# Tuning an antibody Fv against a cobalamin biosynthesis enzyme

The target was adenosylcobinamide kinase/adenosylcobinamide-phosphate guanylyltransferase from Bacillales, an enzyme of coenzyme B12 biosynthesis.

Target sequence: MHIFFGGAHNGKREYVKRLLGEKEAEWIEAGGLEKLPHPRRGTVVLAGMESYLSKNHSVEEEAVSDVMRFVDAADRDSLVLIITDIGRGIVPVDAHERWLRDTCGRLNQRLFKKAGRITRIWYGLAEEIR

Starting antibody Fv: VH: QVQLVQSGAEVKKPGASVKVSCKASGYTFTNYDIHWVRQAPGQGLEWMGYIIPITGLTKYNEKFKGKATMTSDTSASTAYMELSSLRSDDTAVYYCARISEFKPTFAYWGQGTTVTVSS VL: DIVMTQSPSTLSASVGDRVTITCKASQSISKRLAWYQQKPGKAPKLLISDASKLQSGVPSRFSGSGSGTEFTLTISSLQPDDFATYFCQQYNNVLLTFGQGTKLEIK

Modelled complex:
């Protein structure tokens, strides 16, 4: 599993598209979905998990289990995750947004532990950190 | 209000190790890198590397690989840097710094920890 | 490594003087440069980012300019509080590097 990680607007999707080139991949933009599909065999790119969790969950254990079911069903050697750091800045007043930041933080810790490779997209630069 | 509070000054003999702590407050610890910067007496600033608290992953300046070990404890909102096999030229002030919001610059610094290595 | 070279190493000046400190990069860093002020026994303070953008709370007598390989920090009218050491820092790659410093002393 390869994770691409960075802040919003850092060009993560563009970098992954350029890296994959013409390789066949299933691109899943989760932000508009009500449920994660069963991943296809081969290369799968999952992005927008933060928006997906915000829309579809309010209980951390259910949110984590939902994503981990997808990760466990995917071809682990070919799975790509694009993760947005949403935790920076002022702590939200809204309880659901605080929940989302905390839930994504704990989920991301689990995902980073499972990743064989992690690339940080940092101010227009790509840095492999694992 | 963002604060980084470091552990106190250390006096060590050559060959010893030292572990400097950096306790963060006023923000969500897991959301920002902690960088370490060294300043030898009368010298400039030297970037040593960083830790990403959310992942526990580190990046070192090659000069400090094998010398420095950076860790964090997210439950204590604390970053650590351990220096091994100390030599007299490891005598310096060691700063922790939090990365800025949108740039790899340092708006927030610890007060510094003086490490003195002498026989 | 991107080597940052500051000049002069030491600068003597009087209150009210206009002073300029130069930072030179070994390769183009675009505008990805910061300036710091450090007083004895204190941590560095971020003054300027992106070559010319003042940080909040920094007096307007400080200004920065430059792009590519040559950058300047200018203090338009020195105040007593400005006697310190100044460092530049590049962030055009992941190996962050600082200049060696310019000590600004009272004449």
């Amino acid at each position: 599993m390869h994770i691409f990680f960075g802040g919003a607007h850092n060009g993560k999707r563009e970098y992954v598209k350029r890296l994959l080139g013409e390789k066949e991949a299933e691109w899943i933009e989760a932000g508009g979905l009500e449920k994660l599909p069963h991943p296809r065999r081969g290369t799968v790119v999952l992005a927008g998990m933060e928006s997906y969790l915000s829309k579809n969950h309010s209980v951390e254990e259910e949110a984590v289990s939902d994503v981990m079911r997808f990760v466990d069903a995917a071809d682990r050697d070919s799975l790509v995750l694009i993760i947005t750091d949403i935790g920076r800045g002022i702590v939200p007043v809204d309880a659901h947004e605080r929940w989302l930041r905390d839930t994504c933080g704990r989920l991301n810790q689990r995902l980073f532990k499972k990743a064989g490779r992690i690339t940080r997209i940092w101010y227009g630069l790509a840095e492999e950190i694992r | 209000q963002v604060q980084l509070v470091q552990s106190g000054a250390e006096v060590k003999k050559p060959g010893a190790s030292v572990k400097v702590s950096c306790k963060a407050s006023g923000y969500t610890f897991t959301n920002y890198d902690i960088h370490w910067v060294r300043q030898a007496p009368g010298q400039g600033l030297e970037w040593m590397g960083y830790i990403i608290p959310i992942t526990g992953l580190t990046k070192y300046n090659e000069k400090f690989k094998g010398k420095a070990t950076m860790t964090s404890d997210t439950s204590a909102s604390t970053a650590y840097m351990e220096l091994s096999s100390l030599r007299s030229d490891d005598t310096a002030v060691y700063y922790c710094a939090r990365i800025s919001e949108f740039k790899p610059t340092f708006a927030y610094w610890g007060q510094g920890t003086t490490v003195t290595v002498s026989s | 490594d991107i080597v940052m070279t500051q000049s002069p190493s030491t600068l003597s000046a009087s209150v009210g003087d206009r002073v300029t400190i130069t930072c030179k990069a070994s390769q183009s860093i675009s505008k990805r440069l910061a300036w710091y002020q450090q007083k004895p026994g204190k941590a560095p303070k971020l003054l300027i980012s992106d070559a010319s953008k003042l940080q909040s709370g920094v007096p307007s007598r400080f200004s920065g300019s430059g792009s590519g390989t040559e950058f300047t920090l200018t203090i338009s009218s020195l105040q007593p509080d400005d006697f310190a050491t100044y460092f530049c820092q590049q962030y055009n790659n992941v190996l962050l590097t600082f200049g060696q410093g310019t000590k600004l002393e009272i004449k």

The site on the target included a glycine-rich loop from Asp85 to Val91, a helical face from Arg101 to Phe112, and a strand surface comprising Phe5 and much of Ile118 to Arg130, interrupted by a loop at Tyr123.

Antibody residues are marked VH or VL and numbered sequentially along each chain; residues without a chain label belong to the target. Every structure and every effect on binding was computed by a predictive model rather than measured. Each mutant was made from, and compared with, the best design so far, called the reference.

## 1. VH I99N

The VH I99N mutation weakened predicted affinity for the target. In the reference, VH Ile99 of CDR-H3 lay against Trp122, a hydrophobic side chain meeting an aromatic ring. The mutant could not be placed on the target with confidence, so its contacts were unknown. A polar amide was probably a poor substitute beside the indole, and the starting design remained the reference.

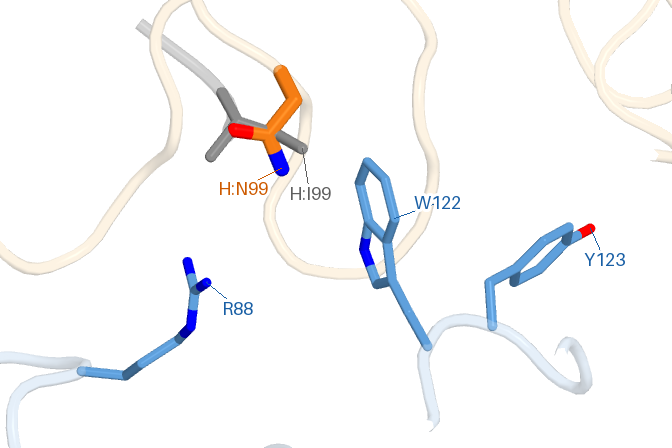
VH I99N is shown with the old side chain in gray, the new one in orange, and target residues Arg88, Trp122 and Tyr123 in blue. Here and below, any dashes link polar atoms that lie close in one sampled model; the text follows the consensus of the predictions, so the two can differ.

## 2. VH P104L

The binder was altered by VH P104L, and its modelled grip loosened. VH Pro104 of CDR-H3 had rested against Trp122 and Tyr123, whereas the mutant gave no reliable complex. Since leucine is also hydrophobic, the loss may have reflected a need for proline's compact ring or its restraint on the backbone. Proline was retained.

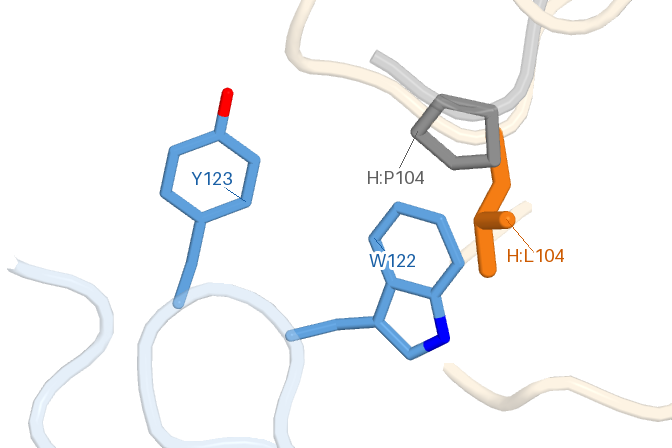
VH P104L is shown with target residues Trp122 and Tyr123.

## 3. VH N31S

Once VH N31S was made, the predicted interaction was strengthened. VH Asn31 of CDR-H1 had touched Gly87 and hydrogen-bonded to its backbone. Serine bonded to Asp85 instead, lay against Gly87 and Arg88, and kept the bond from its own backbone to Arg88.

Elsewhere, VH Thr28 gained packing and a hydrogen bond with Gly87, and VH Ile52 reached Ile129, while VH His35 left Trp122. The smaller polar side chain may have fitted more easily against the target loop. This mutant became the reference.

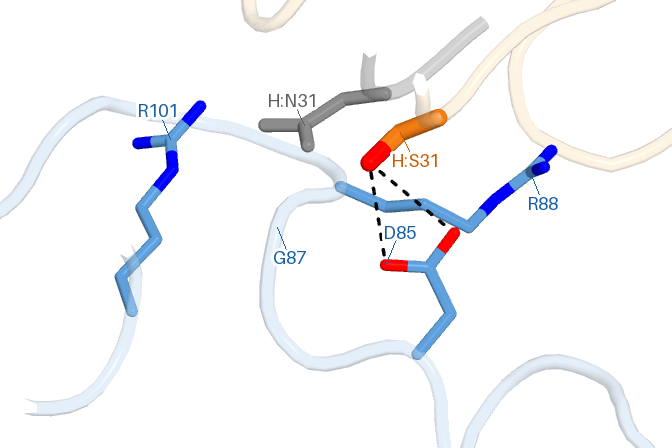
VH N31S is shown with target residues Asp85, Gly87, Arg88 and Arg101.

## 4. VH D33E

VH D33E sharply reduced predicted affinity. VH Asp33 of CDR-H1 had formed a salt bridge with Arg120, but with glutamate no trustworthy binding arrangement emerged. The charge was unchanged, which suggested that an extra methylene was enough to misplace the carboxylate or crowd its neighbours. Aspartate stayed.

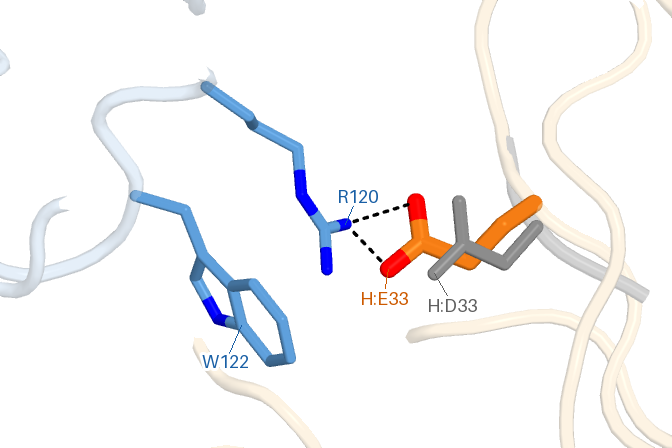
VH D33E is shown with target residues Arg120 and Trp122.

## 5. VH T55F

Altering the binder by VH T55F tightened its computed grip. VH Thr55 of CDR-H2 had contacted Phe112, and phenylalanine extended that contact along the helix to Asn108 and Gln109. The broad ring probably covered surface that threonine could not reach.

The backbone of VH Ile54 also gained a hydrogen bond to Gln109, and VH Ile52 met Phe5. In CDR-H1, VH Ser31 exchanged Asp85 for Arg101 as a hydrogen-bond partner, and VH Thr28 lost its hold on Gly87. The mutation was carried forward alongside VH N31S.

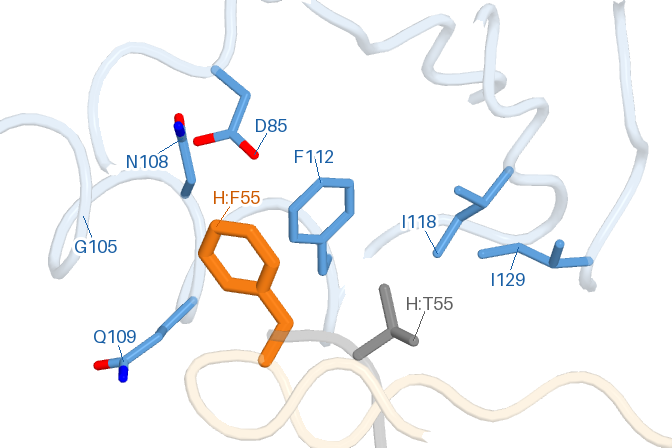
VH T55F is shown with target residues including Asn108, Gln109 and Phe112.

## 6. VL N92W

With VL N92W in place, the predicted interaction stayed about as it was. VL Asn92 of CDR-L3 only grazed Leu125, and tryptophan did no more. The added bulk apparently found nothing further to engage at this edge of the interface, and the reference was unchanged.

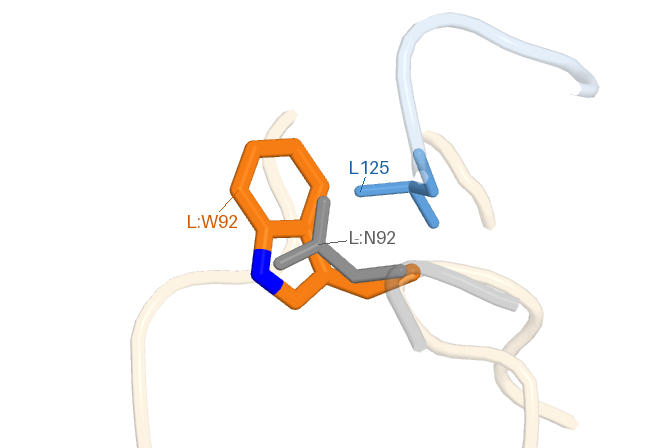
VL N92W is shown with target residue Leu125.

## 7. VL R32Y

The VL R32Y mutation lowered predicted affinity. VL Arg32 of CDR-L1 had hydrogen-bonded to the backbone of Tyr123. Tyrosine also made such a bond and added packing against Tyr123 and Leu125.

However, VH Tyr50 lost its hydrogen bond to Arg120 and its contact with Trp122, and VH Ile52 parted from Phe5. Accommodating the ring may have shifted the Fv, so that a local gain cost more on the other chain. Arginine was kept.

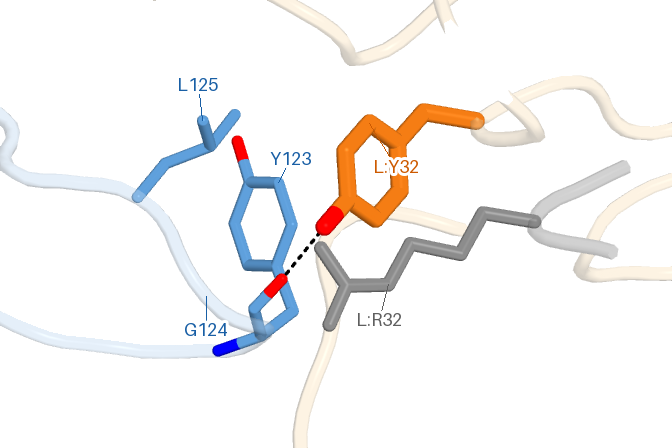
VL R32Y is shown with target residues Tyr123, Gly124 and Leu125.

## 8. VL V94R

The binder was altered by VL V94R, and its modelled grip remained much the same. VL Val94 of CDR-L3 had touched Trp122 and Glu127. Arginine kept only the Glu127 contact and formed no salt bridge despite the opposite charges, while VH Ser31 gained a hydrogen bond to the backbone of Gly89. These changes may have offset each other, and the mutation was not adopted.

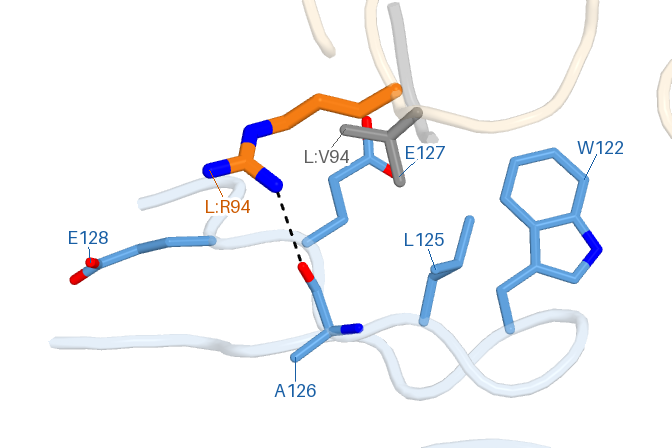
VL V94R is shown with target residues including Trp122 and Glu127.

## 9. VH S31E

Once VH S31E was made, the computed interaction was undermined. In the reference, VH Ser31 lay against Arg88 and hydrogen-bonded to Arg101 and the backbone of Gly87. Glutamate formed a salt bridge with Arg101, touched Gly89 and bonded through its backbone to Arg88, but lost the Gly87 bond.

Serine had now outperformed both asparagine and glutamate, suggesting that small size mattered more here than charge pairing. It remained in the reference.

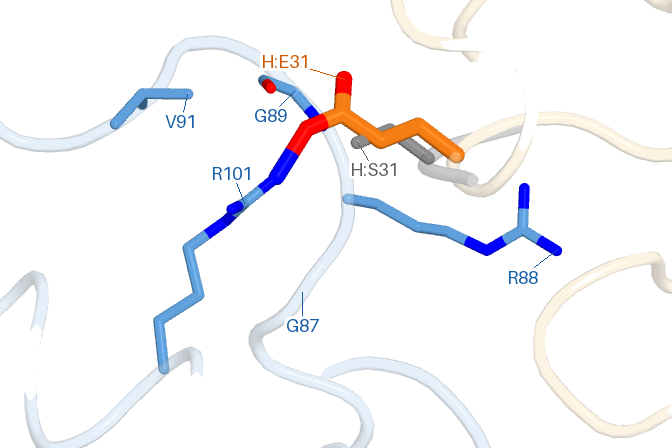
VH S31E is shown with target residues including Gly87, Arg88, Gly89 and Arg101.

## 10. VH F102P

VH F102P improved predicted affinity. VH Phe102 of CDR-H3 had made only glancing contact with Tyr123, whereas the proline backbone accepted a hydrogen bond from Trp122. Next to it, VH Glu101 gained a salt bridge with Arg88. VH Ser31 also met Gly89 and VH Phe55 met Gly105, although VL Val94 lost contact with Trp122.

Proline restricts backbone rotation and may have held CDR-H3 in a favourable shape, at the cost of a little-used ring. This mutant became the reference.

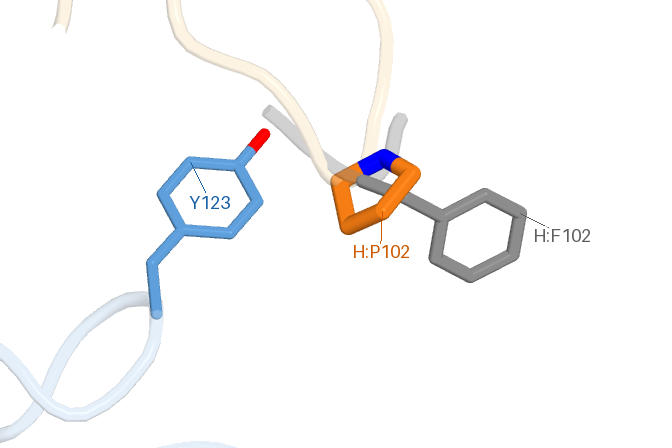
VH F102P is shown with target residue Tyr123.

## 11. VH Y32D

Altering the binder by VH Y32D loosened its predicted grip. VH Tyr32 of CDR-H1 had rested on Gly89. Aspartate hydrogen-bonded to that residue's backbone and touched Arg88, and VH Pro102 gained contact with Tyr123.

Meanwhile, VH Ser31 lost its packing and backbone-to-backbone hydrogen bond with Gly89, along with its bond to Arg101. Disturbing this neighbour probably outweighed the gains, and tyrosine was retained.

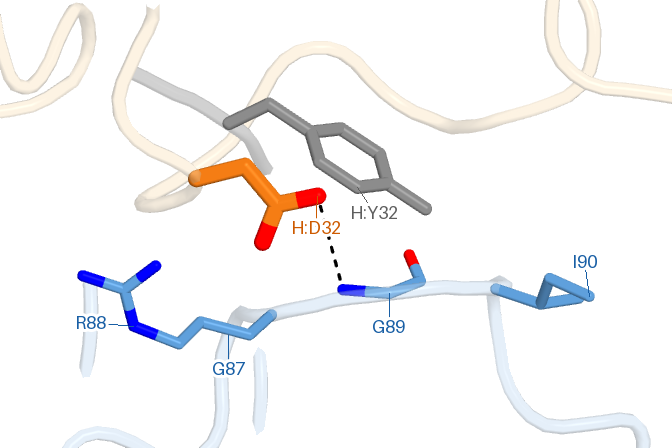
VH Y32D is shown with target residues Gly87, Arg88, Gly89 and Ile90.

## 12. VH D33Q

Once VH D33Q was made, the modelled interaction was severely undermined. By this stage, VH Asp33 formed salt bridges with both Arg88 and Arg120. Neutral glutamine could not supply these, and the mutant's position on the target was uncertain. Together with VH D33E, this suggested that the site required a carboxylate on a short side chain, although both replacements were longer and so charge was never tested alone. The reference stood.

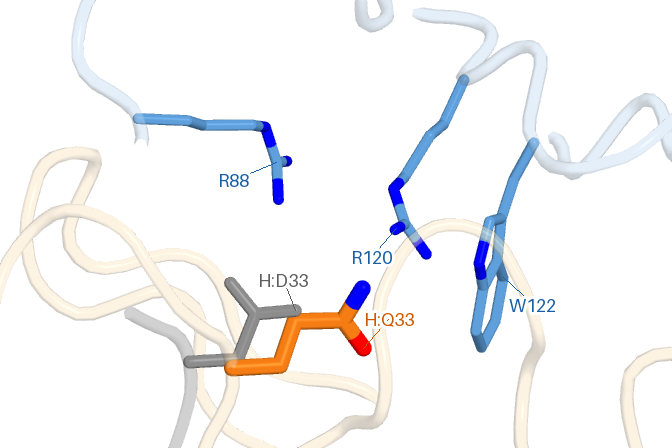
VH D33Q is shown with target residues Arg88, Arg120 and Trp122.

## 13. VH K59N

The VH K59N mutation left predicted affinity essentially unchanged. VH Lys59 of CDR-H2 had lain along Glu127 and Ile129 and hydrogen-bonded to the backbone of Glu128. Asparagine kept the Ile129 contact and bonded to Glu127 instead. One polar arrangement seemed to serve about as well as the other, and lysine stayed.

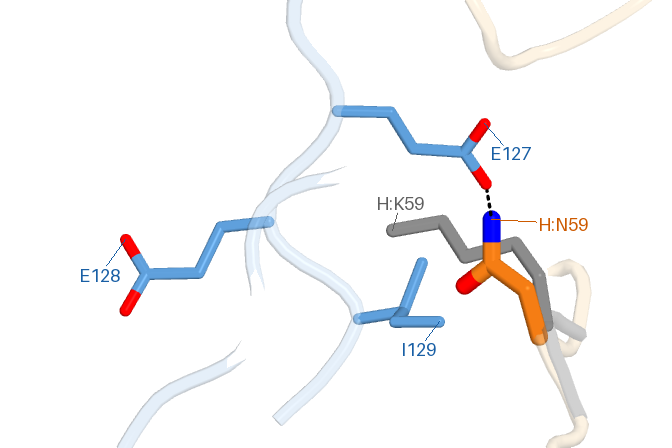
VH K59N is shown with target residues Glu127, Glu128 and Ile129.

## 14. VL N92G

The binder was altered by VL N92G, and its computed grip tightened. Like asparagine, glycine scarcely reached Leu125, and the only change elsewhere was that VH Ser31 no longer packed against Gly89. The contacts did not explain the gain. Since tryptophan had been neutral here, glycine's backbone freedom was a more plausible cause than relief of crowding, though this remained conjecture. The mutation was kept.

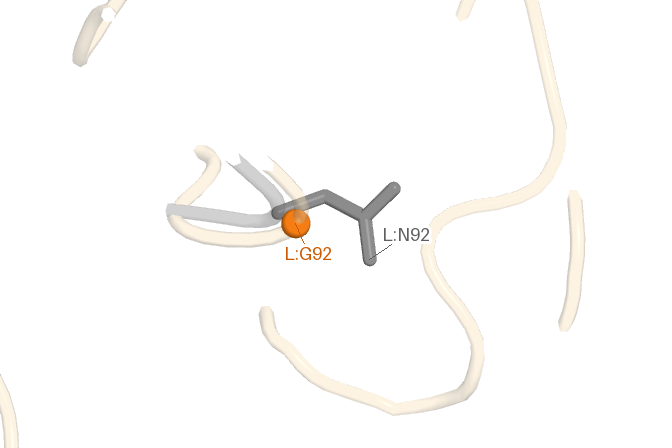
VL N92G is shown with no target residue close enough to be drawn.

## The resulting design

The best design combined VH N31S, VH T55F, VH F102P and VL N92G. It was predicted to bind far better than the starting Fv, and its interface was modelled with confidence.

Final sequence: VH: QVQLVQSGAEVKKPGASVKVSCKASGYTFTSYDIHWVRQAPGQGLEWMGYIIPIFGLTKYNEKFKGKATMTSDTSASTAYMELSSLRSDDTAVYYCARISEPKPTFAYWGQGTTVTVSS VL: DIVMTQSPSTLSASVGDRVTITCKASQSISKRLAWYQQKPGKAPKLLISDASKLQSGVPSRFSGSGSGTEFTLTISSLQPDDFATYFCQQYGNVLLTFGQGTKLEIK

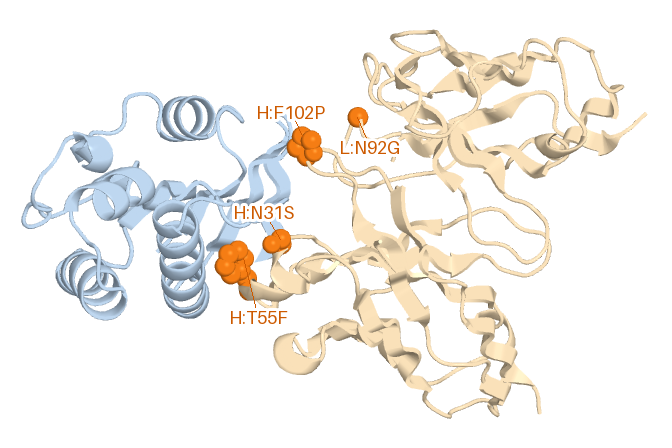
The final complex is shown with the target in pale blue, the binder in pale orange, and the side chains that differ from the start as orange spheres.

## What this target wanted from a binder

The predictions favored acidic residues facing the target's arginines: VH Asp33 paired with Arg88 and Arg120, and VH Glu101 with Arg88. Along the glycine-rich loop, they preferred a small hydrogen-bonding serine at VH 31 and tyrosine at VH 32.

They also favored an aromatic ring at VH 55 against the helix, while VH Tyr50, VH Ile52 and VH Leu57 covered the strands. Near Trp122 and Tyr123, nonpolar VH Ile99 and VH Pro104 and hydrogen-bonding VL Arg32 each outperformed the alternative tried. Proline at VH 102 and glycine at VL 92 helped without being prominent contacts in the final complex, perhaps by shaping their loops. The substitutions tried at VH 59 and VL 94 made little difference.

Above all, the predictions argued against replacing VH Asp33 with a longer side chain, even one of the same charge. They also disfavored acidic replacements at VH 31 and VH 32 and tyrosine at VL 32, each of which made new contacts while giving up established hydrogen bonds.